Mutating an antibody Fv against a Patescibacteria nucleotidyl transferase domain

The starting design is an antibody Fv that sits over the target's N-terminal loop and neighboring helices, making most of its contacts through the heavy chain. The target is a polymerase nucleotidyl transferase domain-containing protein from the Patescibacteria group, possibly just one domain of it. All structures and binding effects here are computed, and none has been tested by experiment.

Target sequence: MISLRSKISQKILNLFFLNEGSDFYVNELANLIGEDPANVHKKLNQFAEEGLLAGEFRGKERYFSLVKDYPFLKEYKKIVLKGFGIERMIKEKVGKLEGVESVIIFGSYAKDKLSGGSDIDILVIGDFNSIDLQKILLEVQKLSNREINSVEMTKEEFDRRKRGDDAFLKDILDKEYIKVL

Starting design: VH: DVQLQESGPSLVKPSQTLSLTCSVTGDSIEGEFWSWIRKFPGNRLEYMGYVFDEEYKGYNPSLKSRISITRDTSKNQYYLDLNSVTTEDTATYYCANGNLEYWGQGTLVTVSA VL: DIVLTQSPATLSVTPGNSVSLSCRASQSVSNYLHWYQQKSHESPRLLIKAASTRMSGIPSRFSGSGSGTDFTLSINSVETEDFGMYFCQQGFTTSGTFGGGTKLEIK

Co-folded model of the target and the binder:
């Protein structure tokens, strides 16, 4: 079983688990996660030696991709995404925004059905500055290489719609969702 | 470098719980997978299971109902509890990291009346 | 449950000769098979991970090959420090199954 202690490892694995069908070359990945290319290269090679990643040359660049049959991959995905990845990023960064009361992830991510073209859908409840939220979400999108679609509402609006059996909220709350905040 | 050391009783009576401690030095146990392995008389090795944290653990199905692996990050230790032991649980017990690269020295535990 | 069968059970060899140790899985483990050495009164030592990747500090005379169900550990020009037990282990399931071992002994 591989170590999940390294910050670089956590960032690399977060990127791959959010983009399972994708491949990346060293400098591309280093730029996306904001880390030194030499350190990223060393870690990618270590993951390839473990059999977690597969490396393939395309011209002058070596591309890395996730090996789908790697042992315990589902367990690694849950640990990384929940403890060190996108769920933690949303909790910490969006949770610091003044006036946010709760954040819910729904849709394909929450159902563990995220595909290469899917966005991450979130519901943000509270009385906050929408422009500041979007700035935070742009940062999270860059770090995760995923589009994040936000639905915003006040607590009063949420409670009113919930009492009125709103179709949108019923669809979210009657299915799998993740309360992050 | 990471160093592992097993400790606990060398003799346990049948039906009791075998409890062992692995003390880890040189690095924190947090963010890592930690394993227990045992070697029976006759040179047969058995992987017993792993712990990552309180939520993420995995046990050999042959031991599922009897085994518990836990950790204490404040002491930098992790533990093996094996319930309802018999003489067939007599073995040398090893702690190791998740990829089985770093091993403790092993401790012989005898289960005898 | 995955069974790993190691053969032979015992290999007697004169130092300087080369040997091959076999490990066969009852079902595919892809390349997630690992090789360990255990000398008398020592803990197991990981030699080869993922079928063929030699660990740092392991002499180049050790090599691993195979995938799926059939795996081989080769030792070119056996040295006196190489005698002991050799185990294969599958890292594919939570059972973490070990083979029964091959004893490498001096002829």
């Amino acid at each position: 079983m591989i170590s999940l202690r390294s910050k670089i490892s956590q960032k690399i694995l977060n990127l791959f688990f959010l983009n399972e069908g994708s491949d990346f070359y060293v400098n591309e990945l280093a730029n996306l996660i904001g880390e030194d290319p030499a350190n990223v290269h060393k870690k990618l090679n270590q993951f390839a030696e473990e059999g977690l990643l597969a490396g393939e040359f395309r011209g002058k660049e070596r591309y890395f991709s996730l090996v789908k049959d790697y042992p315990f991959l589902k367990e690694y995905k849950k640990i990384v995404l929940k403890g060190f990845g996108i769920e933690r990023m949303i909790k910490e960064k969006v949770g610091k925004l003044e006036g946010v009361e709760s954040v819910i992830i729904f849709g394909s991510y929450a159902k563990d059905k995220l595909s290469g073209g899917s966005d991450i859908d979130i519901l943000v409840i509270g009385d906050f500055n929408s422009i500041d939220l979007q700035k935070i979400l742009l940062e999270v999108q860059k770090l995760s290489n995923r589009e994040i679609n936000s639905v915003e509402m006040t607590k009063e609006e949420f409670d009113r719609r919930k009492r009125g059996d709103d179709a949108f909220l019923k669809d979210i709350l009657d299915k799998e969702y993740i309360k992050v905040l | 470098d990471v160093q592992l050391q097993e400790s606990g009783p060398s003799l346990v009576k049948p039906s009791q719980t075998l409890s062992l401690t692995c003390s880890v030095t040189g690095d924190s146990i947090e963010g890592e997978f930690w394993s227990w392995i045992r070697k029976f008389p006759g040179n047969r090795l058995e992987y017993m299971g792993y712990v990552f944290d309180e939520e993420y653990k995995g046990y050999n199905p042959s031991l599922k109902s009897r085994i518990s692996i836990t950790r204490d990050t404040s002491k930098n230790q992790y533990y093996l509890d094996l319930n309802s032991v018999t003489t067939e649980d007599t073995a040398t017990y090893y702690c190791a990291n998740g990829n089985l690269e770093y091993w403790g020295q092993g401790t012989l535990v005898t289960v005898s009346a | 449950d995955i069974v790993l069968t190691q053969s032979p059970a015992t290999l007697s060899v004169t130092p300087g000769n080369s040997v091959s140790l076999s490990c066969r899985a009852s079902q595919s483990v892809s390349n997630y098979l690992h090789w360990y050495q255990q000398k008398s009164h020592e803990s197991p030592r990981l030699l080869i991970k993922a079928a063929s990747t030699r660990m740092s500090g392991i002499p180049s005379r050790f090599s691993g090959s195979g995938s799926g169900t059939d795996f081989t550990l080769s030792i070119n020009s056996v040295e006196t420090e190489d005698f002991g037990m050799y185990f294969c282990q599958q890292g594919f399931t939570t059972s973490g199954t070990f083979g029964g071992g091959t004893k490498l002994e001096i002829k």

Binder residues are marked HC (heavy chain) or LC (light chain) and numbered sequentially along each chain, not by an antibody scheme. Unmarked residues are the target's. CDR-H1 runs along Met1 to Arg5, CDR-H2 covers the helix bearing Ile79 and Lys82, and the light chain reaches Glu50, Tyr70 and Pro71. Each mutant is made from, and compared with, the incumbent, the best design so far.

Problem 1. HC Asp27 forms a salt bridge with Arg5, HC Tyr56 rests on Lys78 and Ile79, and LC Tyr32 lies against Gly51, Tyr70 and Pro71, hydrogen-bonding to the Gly51 backbone. What do HC Asp27Gln, HC Tyr56Gln and LC Tyr32Arg do? Solution. Predicted affinity decreases sharply, and the starting design stays. The mutant cannot be placed reliably on the target. Losing a charge pair and two rings at once may be too much.

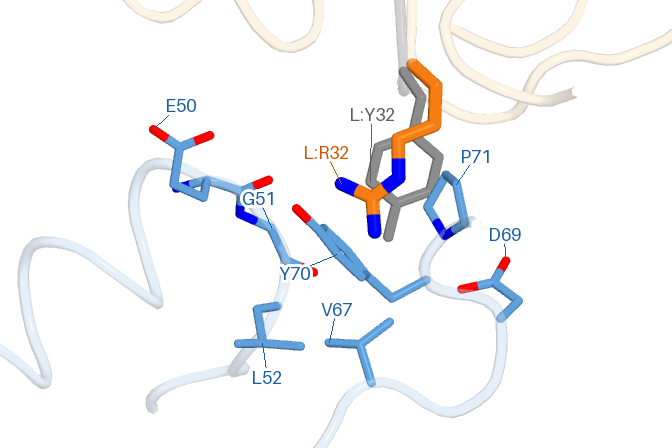
LC Tyr32Arg, overlaid on the earlier pose near Gly51, Tyr70 and Pro71, with the old side chain gray, the new one orange and target residues blue. Here and below, any dashes link polar atoms that lie close in one sampled model; the text counts only contacts that most of the models share.

Problem 2. HC Glu32 hydrogen-bonds to Ser3 and pairs with Arg5, while HC Asn99 in CDR-H3 grazes Met1. What follows from HC Glu32Asp and HC Asn99Ala? Solution. Predicted affinity increases, and both mutations enter the incumbent. The shorter acid keeps the same partners, and HC Ala99 makes a backbone-to-backbone hydrogen bond with Met1. Smaller side chains may let the target's N-terminus settle closer.

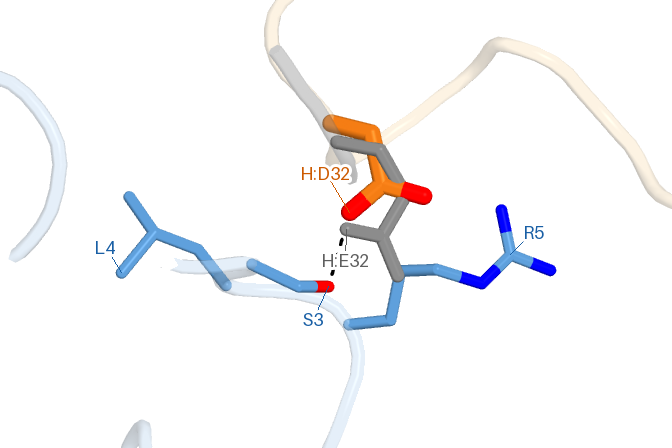
HC Glu32Asp beside Ser3, Leu4 and Arg5.

Problem 3. HC Phe33 touches Met1, Leu4, Tyr76 and Ile79, HC Tyr50 touches Met1, and HC Tyr56 covers Lys78 and Ile79. How does a mutant with HC Phe33Tyr, HC Tyr50Trp and HC Tyr56Ile fare? Solution. It is expected to be a much stronger binder and becomes the incumbent. HC Tyr33 hydrogen-bonds to the Ile2 backbone, HC Trp50 lies on Glu75 and Ile79, and HC Ile56 extends to Lys82. HC Asp53 also pairs with Lys82, and HC Phe52 reaches Gly83. A closer fit around Ile79 probably outweighs the backbone hydrogen bonds that CDR-H1 loses to Leu4 and Arg5, though no single mutation can be credited.

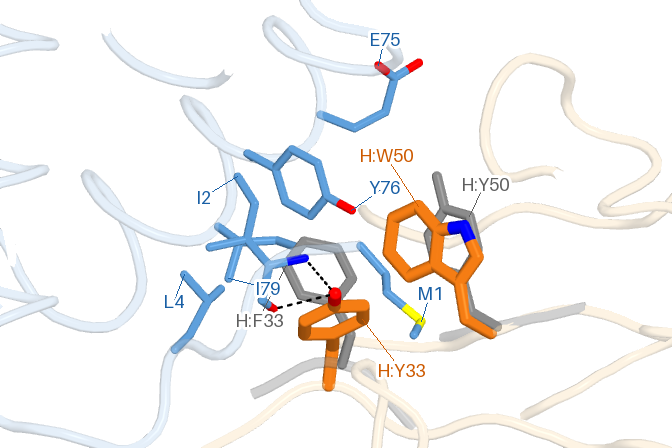
HC Phe33Tyr and HC Tyr50Trp near Ile2, Leu4, Glu75, Tyr76 and Ile79, with the old binder overlaid on the new pose.

Problem 4. HC Glu30 and HC Gly31 lie loosely near Phe84, and HC Ile56 contacts Lys78, Ile79 and Lys82. What is the effect of HC Glu30Ser, HC Gly31Tyr and HC Ile56Phe? Solution. A large decrease in predicted affinity leaves the incumbent in place. HC Ser30 stays peripheral and HC Tyr31 gains Phe84 and Arg88, but neither HC Phe56 nor HC Tyr33 holds Ile79. The added bulk may pry the binder off this hydrophobic residue.

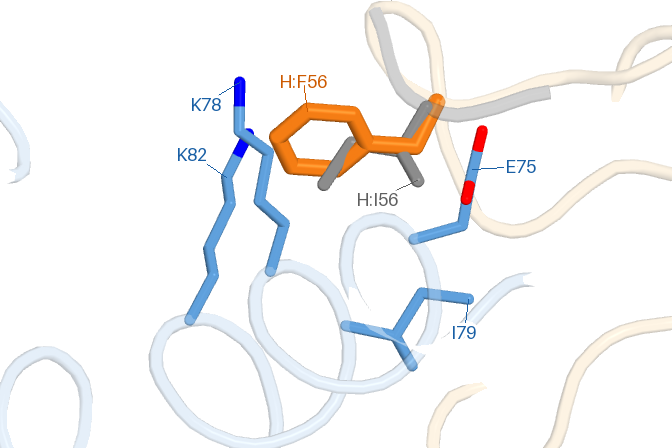
HC Ile56Phe beside Lys78, Ile79 and Lys82.

Problem 5. HC Tyr33 bonds to the Ile2 backbone amid Leu4, Tyr76 and Ile79, while LC Gly91 and LC Phe92 in CDR-L3 skim Pro71 and Phe72. What happens with HC Tyr33Asn, LC Gly91Asp and LC Phe92Leu? Solution. The mutant is expected to be a far weaker binder and is dropped. LC Asp91 bonds to the Met1 backbone and LC Leu92 meets Pro71, but HC Asn33 only brushes Met1 and Ile79. A small amide probably cannot fill the ring's hydrophobic niche.

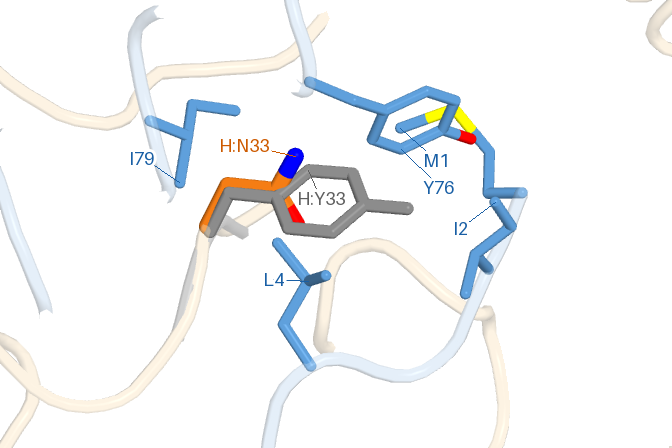
HC Tyr33Asn near Ile2, Leu4, Tyr76 and Ile79.

Problem 6. HC Tyr33 bonds to Ile2, HC Asp53 pairs with Lys82, and HC Tyr102 leans on Arg5. How do HC Tyr33Phe, HC Asp53Ser and HC Tyr102Leu compare? Solution. Predicted affinity decreases steeply, so none is kept. HC Phe33 retains the hydrophobic contacts but has no hydroxyl for Ile2, and the other two make no lasting contact. CDR-H1 regains some hydrogen bonds, while HC Trp50 leaves Ile79 and HC Phe52 leaves Gly83. A looser hold on the helix is a plausible cause.

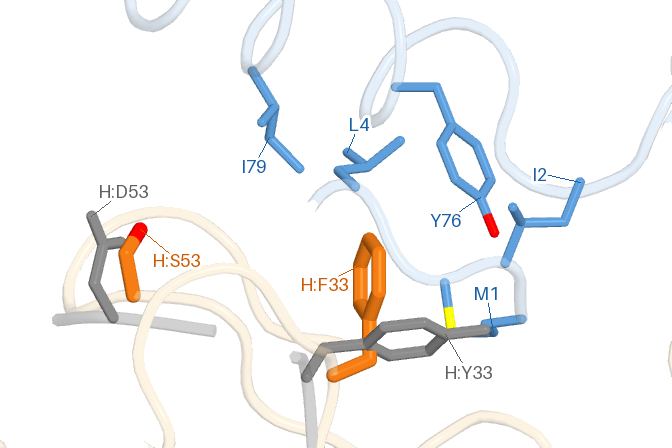
HC Tyr33Phe, from the mutant also carrying HC Asp53Ser, near Ile2, Leu4, Tyr76 and Ile79, with the old binder overlaid on the new pose.

Problem 7. HC Ile56 sits on Lys78, Ile79 and Lys82, and LC Asn31 is at the fringe of Glu49 and Glu50. What comes of HC Ile56Asp and LC Asn31Ser? Solution. The incumbent stays, since the mutant is expected to be a much weaker binder. No dependable pose emerges. Despite the nearby lysines, an acid is probably a poor cover for Ile79 and their aliphatic stems.

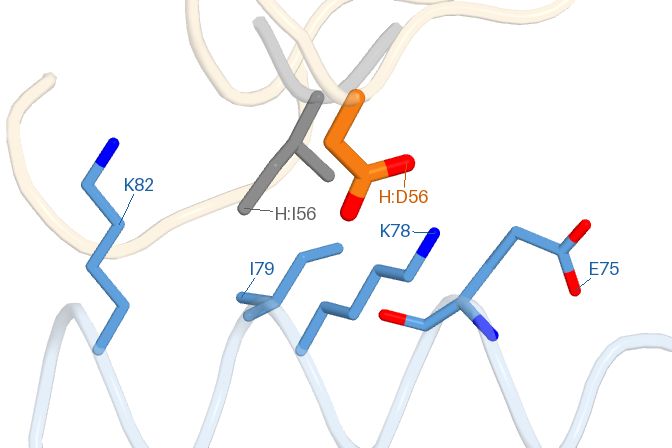
HC Ile56Asp, overlaid on the earlier pose by Lys78, Ile79 and Lys82.

Problem 8. LC Tyr32 rests on Tyr70 and Pro71, and LC Phe92 lightly touches Pro71 and Phe72. What do LC Tyr32Glu and LC Phe92Tyr change? Solution. Predicted affinity is about the same, and the incumbent is retained. LC Glu32 hydrogen-bonds to Tyr70 and the Met1 backbone, LC Tyr92 takes over Pro71, and LC Asn31 and LC His34 add bonds to the target's backbone. These may only repay the lost ring and the cost of shedding water.

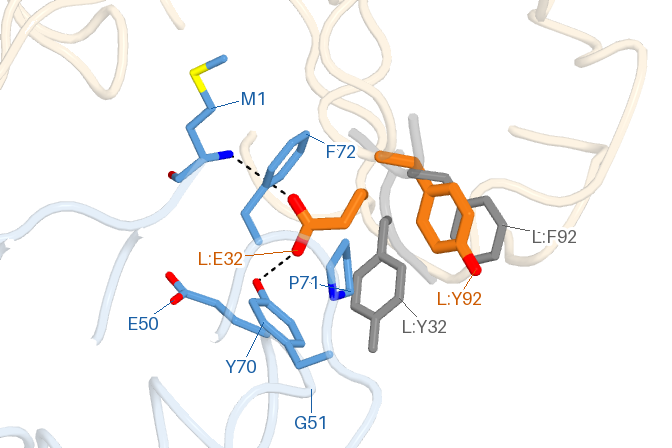
LC Tyr32Glu and LC Phe92Tyr near Met1, Tyr70, Pro71 and Phe72.

Problem 9. HC Trp50 covers Glu75 and Ile79, HC Leu100 contacts Met1, and HC Tyr102 contacts Arg5. Where do HC Trp50Gln, HC Leu100Val and HC Tyr102Asp lead? Solution. Predicted affinity decreases greatly, and the mutant is discarded. HC Gln50 disengages, HC Val100 scarcely reaches Met1, and HC Glu101 loses its hydrogen bond to Ser3. HC Asp102 forms a salt bridge with Arg5, apparently too little to replace the hydrophobic contact.

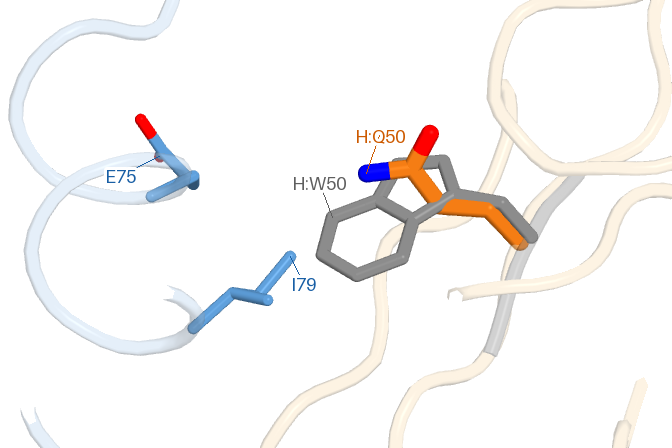
HC Trp50Gln beside Glu75 and Ile79.

Problem 10. HC Asp53 and HC Glu55 both pair with Lys82, and HC Ala99 sits against Ser3. What results from HC Asp53Val, HC Glu55Arg and HC Ala99Phe? Solution. This is expected to be a far weaker binder and is set aside. Its placement is uncertain. Lys82 would lose both acids and face a positive charge, while a phenyl ring could crowd the target's N-terminus.

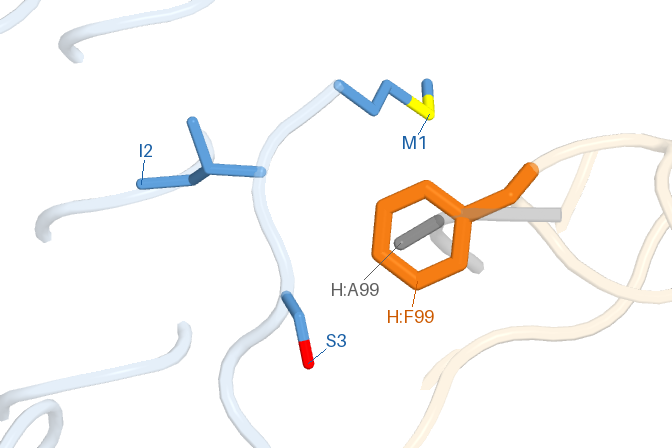
HC Ala99Phe near Met1, Ile2 and Ser3.

Problem 11. HC Tyr102 lies on Arg5, LC Tyr32 lies on Tyr70 and Pro71, and LC His34 grazes Met1. How do HC Tyr102Lys, LC Tyr32Ser and LC His34Tyr fare? Solution. Predicted affinity is essentially unchanged, so the incumbent stands. HC Lys102 and LC Ser32 make no stable contact, while LC Tyr34 and LC Asn31 bond to the backbones of Met1 and Glu50, respectively. The two original tyrosines seem dispensable, at least with this compensation.

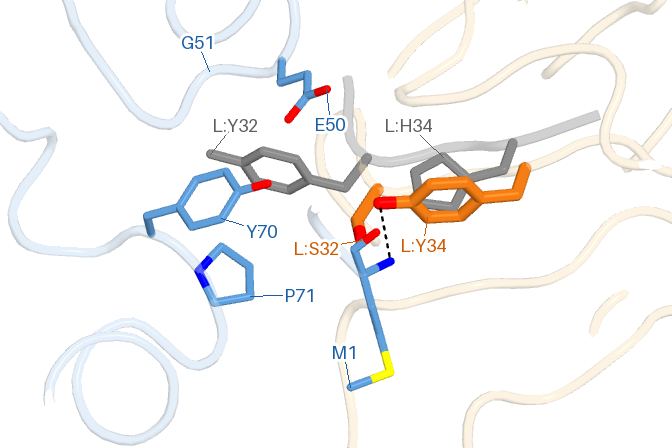
LC Tyr32Ser and LC His34Tyr near Met1, Glu50, Tyr70 and Pro71.

Problem 12. HC Leu100 contacts Met1, LC Ala50 contacts Glu50, and LC Thr93 just reaches Phe72. What about HC Leu100Val, LC Ala50Tyr and LC Thr93Ser? Solution. Predicted affinity decreases, and nothing is carried forward. LC Tyr50 adds a hydrogen bond to Tyr70, and LC Ser93 stays marginal. However, HC Val100 lets go of Met1, HC Glu101 of Ser3, and HC Asp32 loses its salt bridge to Arg5. As in mutant 9, valine may be too short to secure the N-terminal loop.

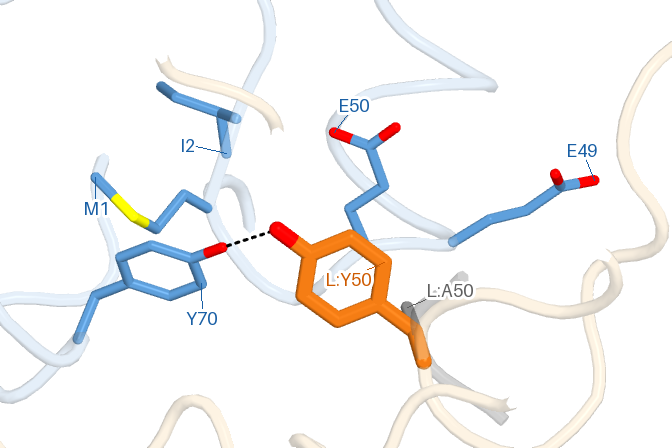
LC Ala50Tyr near Met1, Glu50 and Tyr70.

Problem 13. HC Asp27 pairs with Arg5, HC Phe52 covers Ile79, Gly83 and Phe84, and HC Ala99 touches Ser3. What do HC Asp27Gln, HC Phe52Glu and HC Ala99Leu bring? Solution. Predicted affinity decreases drastically, and the incumbent remains. No trustworthy pose is found. A charge on the hydrophobic patch, a lost salt bridge and crowding at Ser3 could each contribute.

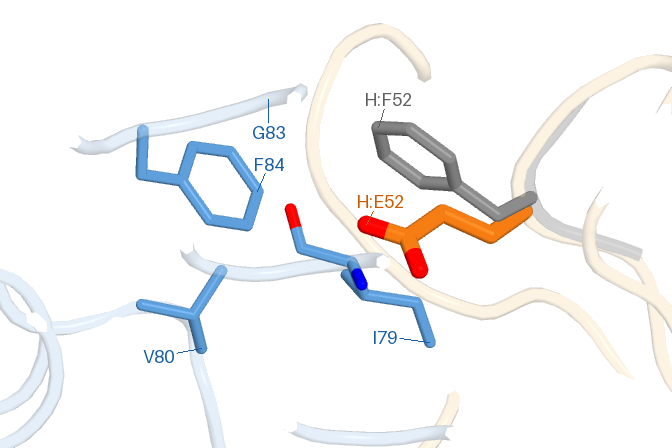
HC Phe52Glu, overlaid on the earlier pose by Ile79, Gly83 and Phe84.

Problem 14. HC Phe52 covers Ile79, Gly83 and Phe84, and the framework residue LC Lys49 forms a salt bridge with Glu50. What follows from HC Phe52Gln and LC Lys49Arg? Solution. The mutant is expected to be a much weaker binder and is not kept. It docks differently, with HC Gln52 skimming His41 and LC Arg49 pairing with Glu56 beside the like-charged Arg58. Both polar replacements of HC Phe52 thus accompany loss of the pose, suggesting that its ring is an anchor.

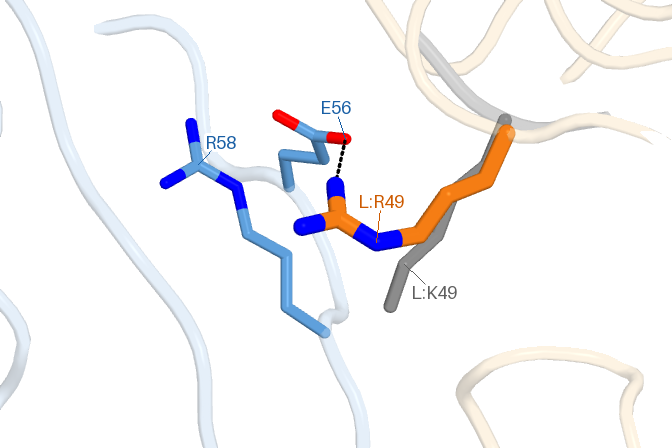
LC Lys49Arg near Glu56 and Arg58, with the old binder overlaid on the new pose.

Problem 15. HC Asp53 pairs with Lys82, HC Tyr102 touches Arg5, and LC Thr94 touches Phe72. What is the effect of HC Asp53Trp, HC Tyr102Glu and LC Thr94Val? Solution. Predicted affinity decreases by a wide margin, and the incumbent holds. HC Trp53 lies against Lys82 without balancing its charge, and HC Ile56 loses that lysine. LC Val94 keeps Phe72, but HC Glu102 is disengaged and other Arg5 contacts lapse. With serine and valine also faring poorly, the charge of HC Asp53 probably matters.

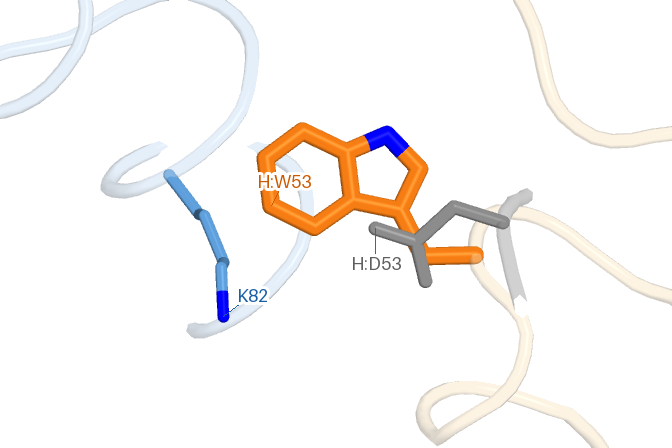
HC Asp53Trp beside Lys82.

Problem 16. LC His34 grazes Met1, LC Thr53 in CDR-L2 grazes Glu49, and LC Gly91 skims Pro71 and Phe72. What happens with LC His34Ile, LC Thr53Tyr and LC Gly91Val? Solution. The mutant is expected to be a stronger binder and becomes the incumbent. LC Tyr53 spreads across Gln46, Glu49 and Glu50, LC Val91 contacts Met1, and LC Ile34 still only brushes it. Filling these loose spots probably outweighs losing the salt bridge between HC Asp32 and Arg5.

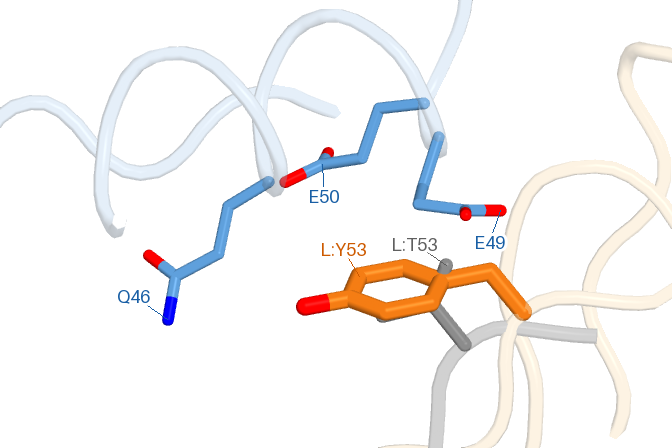
LC Thr53Tyr beside Gln46, Glu49 and Glu50.

Mutant 16 is the best design overall, carrying the mutations of mutants 2, 3 and 16. It has a confidently modeled interface and is expected to be a far stronger binder than the start.

Final design: VH: DVQLQESGPSLVKPSQTLSLTCSVTGDSIEGDYWSWIRKFPGNRLEYMGWVFDEEIKGYNPSLKSRISITRDTSKNQYYLDLNSVTTEDTATYYCANGALEYWGQGTLVTVSA VL: DIVLTQSPATLSVTPGNSVSLSCRASQSVSNYLIWYQQKSHESPRLLIKAASYRMSGIPSRFSGSGSGTDFTLSINSVETEDFGMYFCQQVFTTSGTFGGGTKLEIK

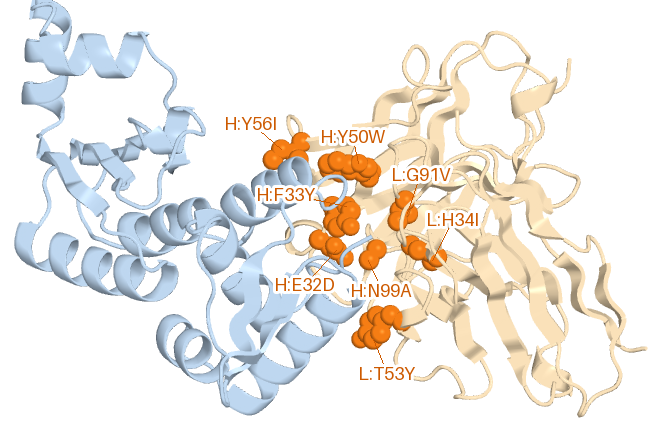
The final complex, with the target pale blue, the binder pale orange and side chains that differ from the start as orange spheres.

Because every mutant combines mutations, preferences at single positions are inferences. The predictions favor a hydrophobic enclosure of Ile79 by HC Tyr33, HC Trp50, HC Phe52 and HC Ile56, with the tyrosine hydroxyl bonded to the Ile2 backbone. They favor acids at HC 53 and HC 55 for Lys82 and at HC 27 for Arg5. Around the target's N-terminus, they favor a small residue at HC 99, with HC Leu100 and LC Val91 against Met1. On the helix bearing Glu50, LC Lys49 supplies a countercharge and LC Tyr53 a broad ring, while LC 32 and HC 102 appear more tolerant. The predictions disfavor small polar or charged replacements around Ile79, bulk at HC 99, removing the partners of Lys82, and trading central hydrophobic contact for peripheral hydrogen bonds.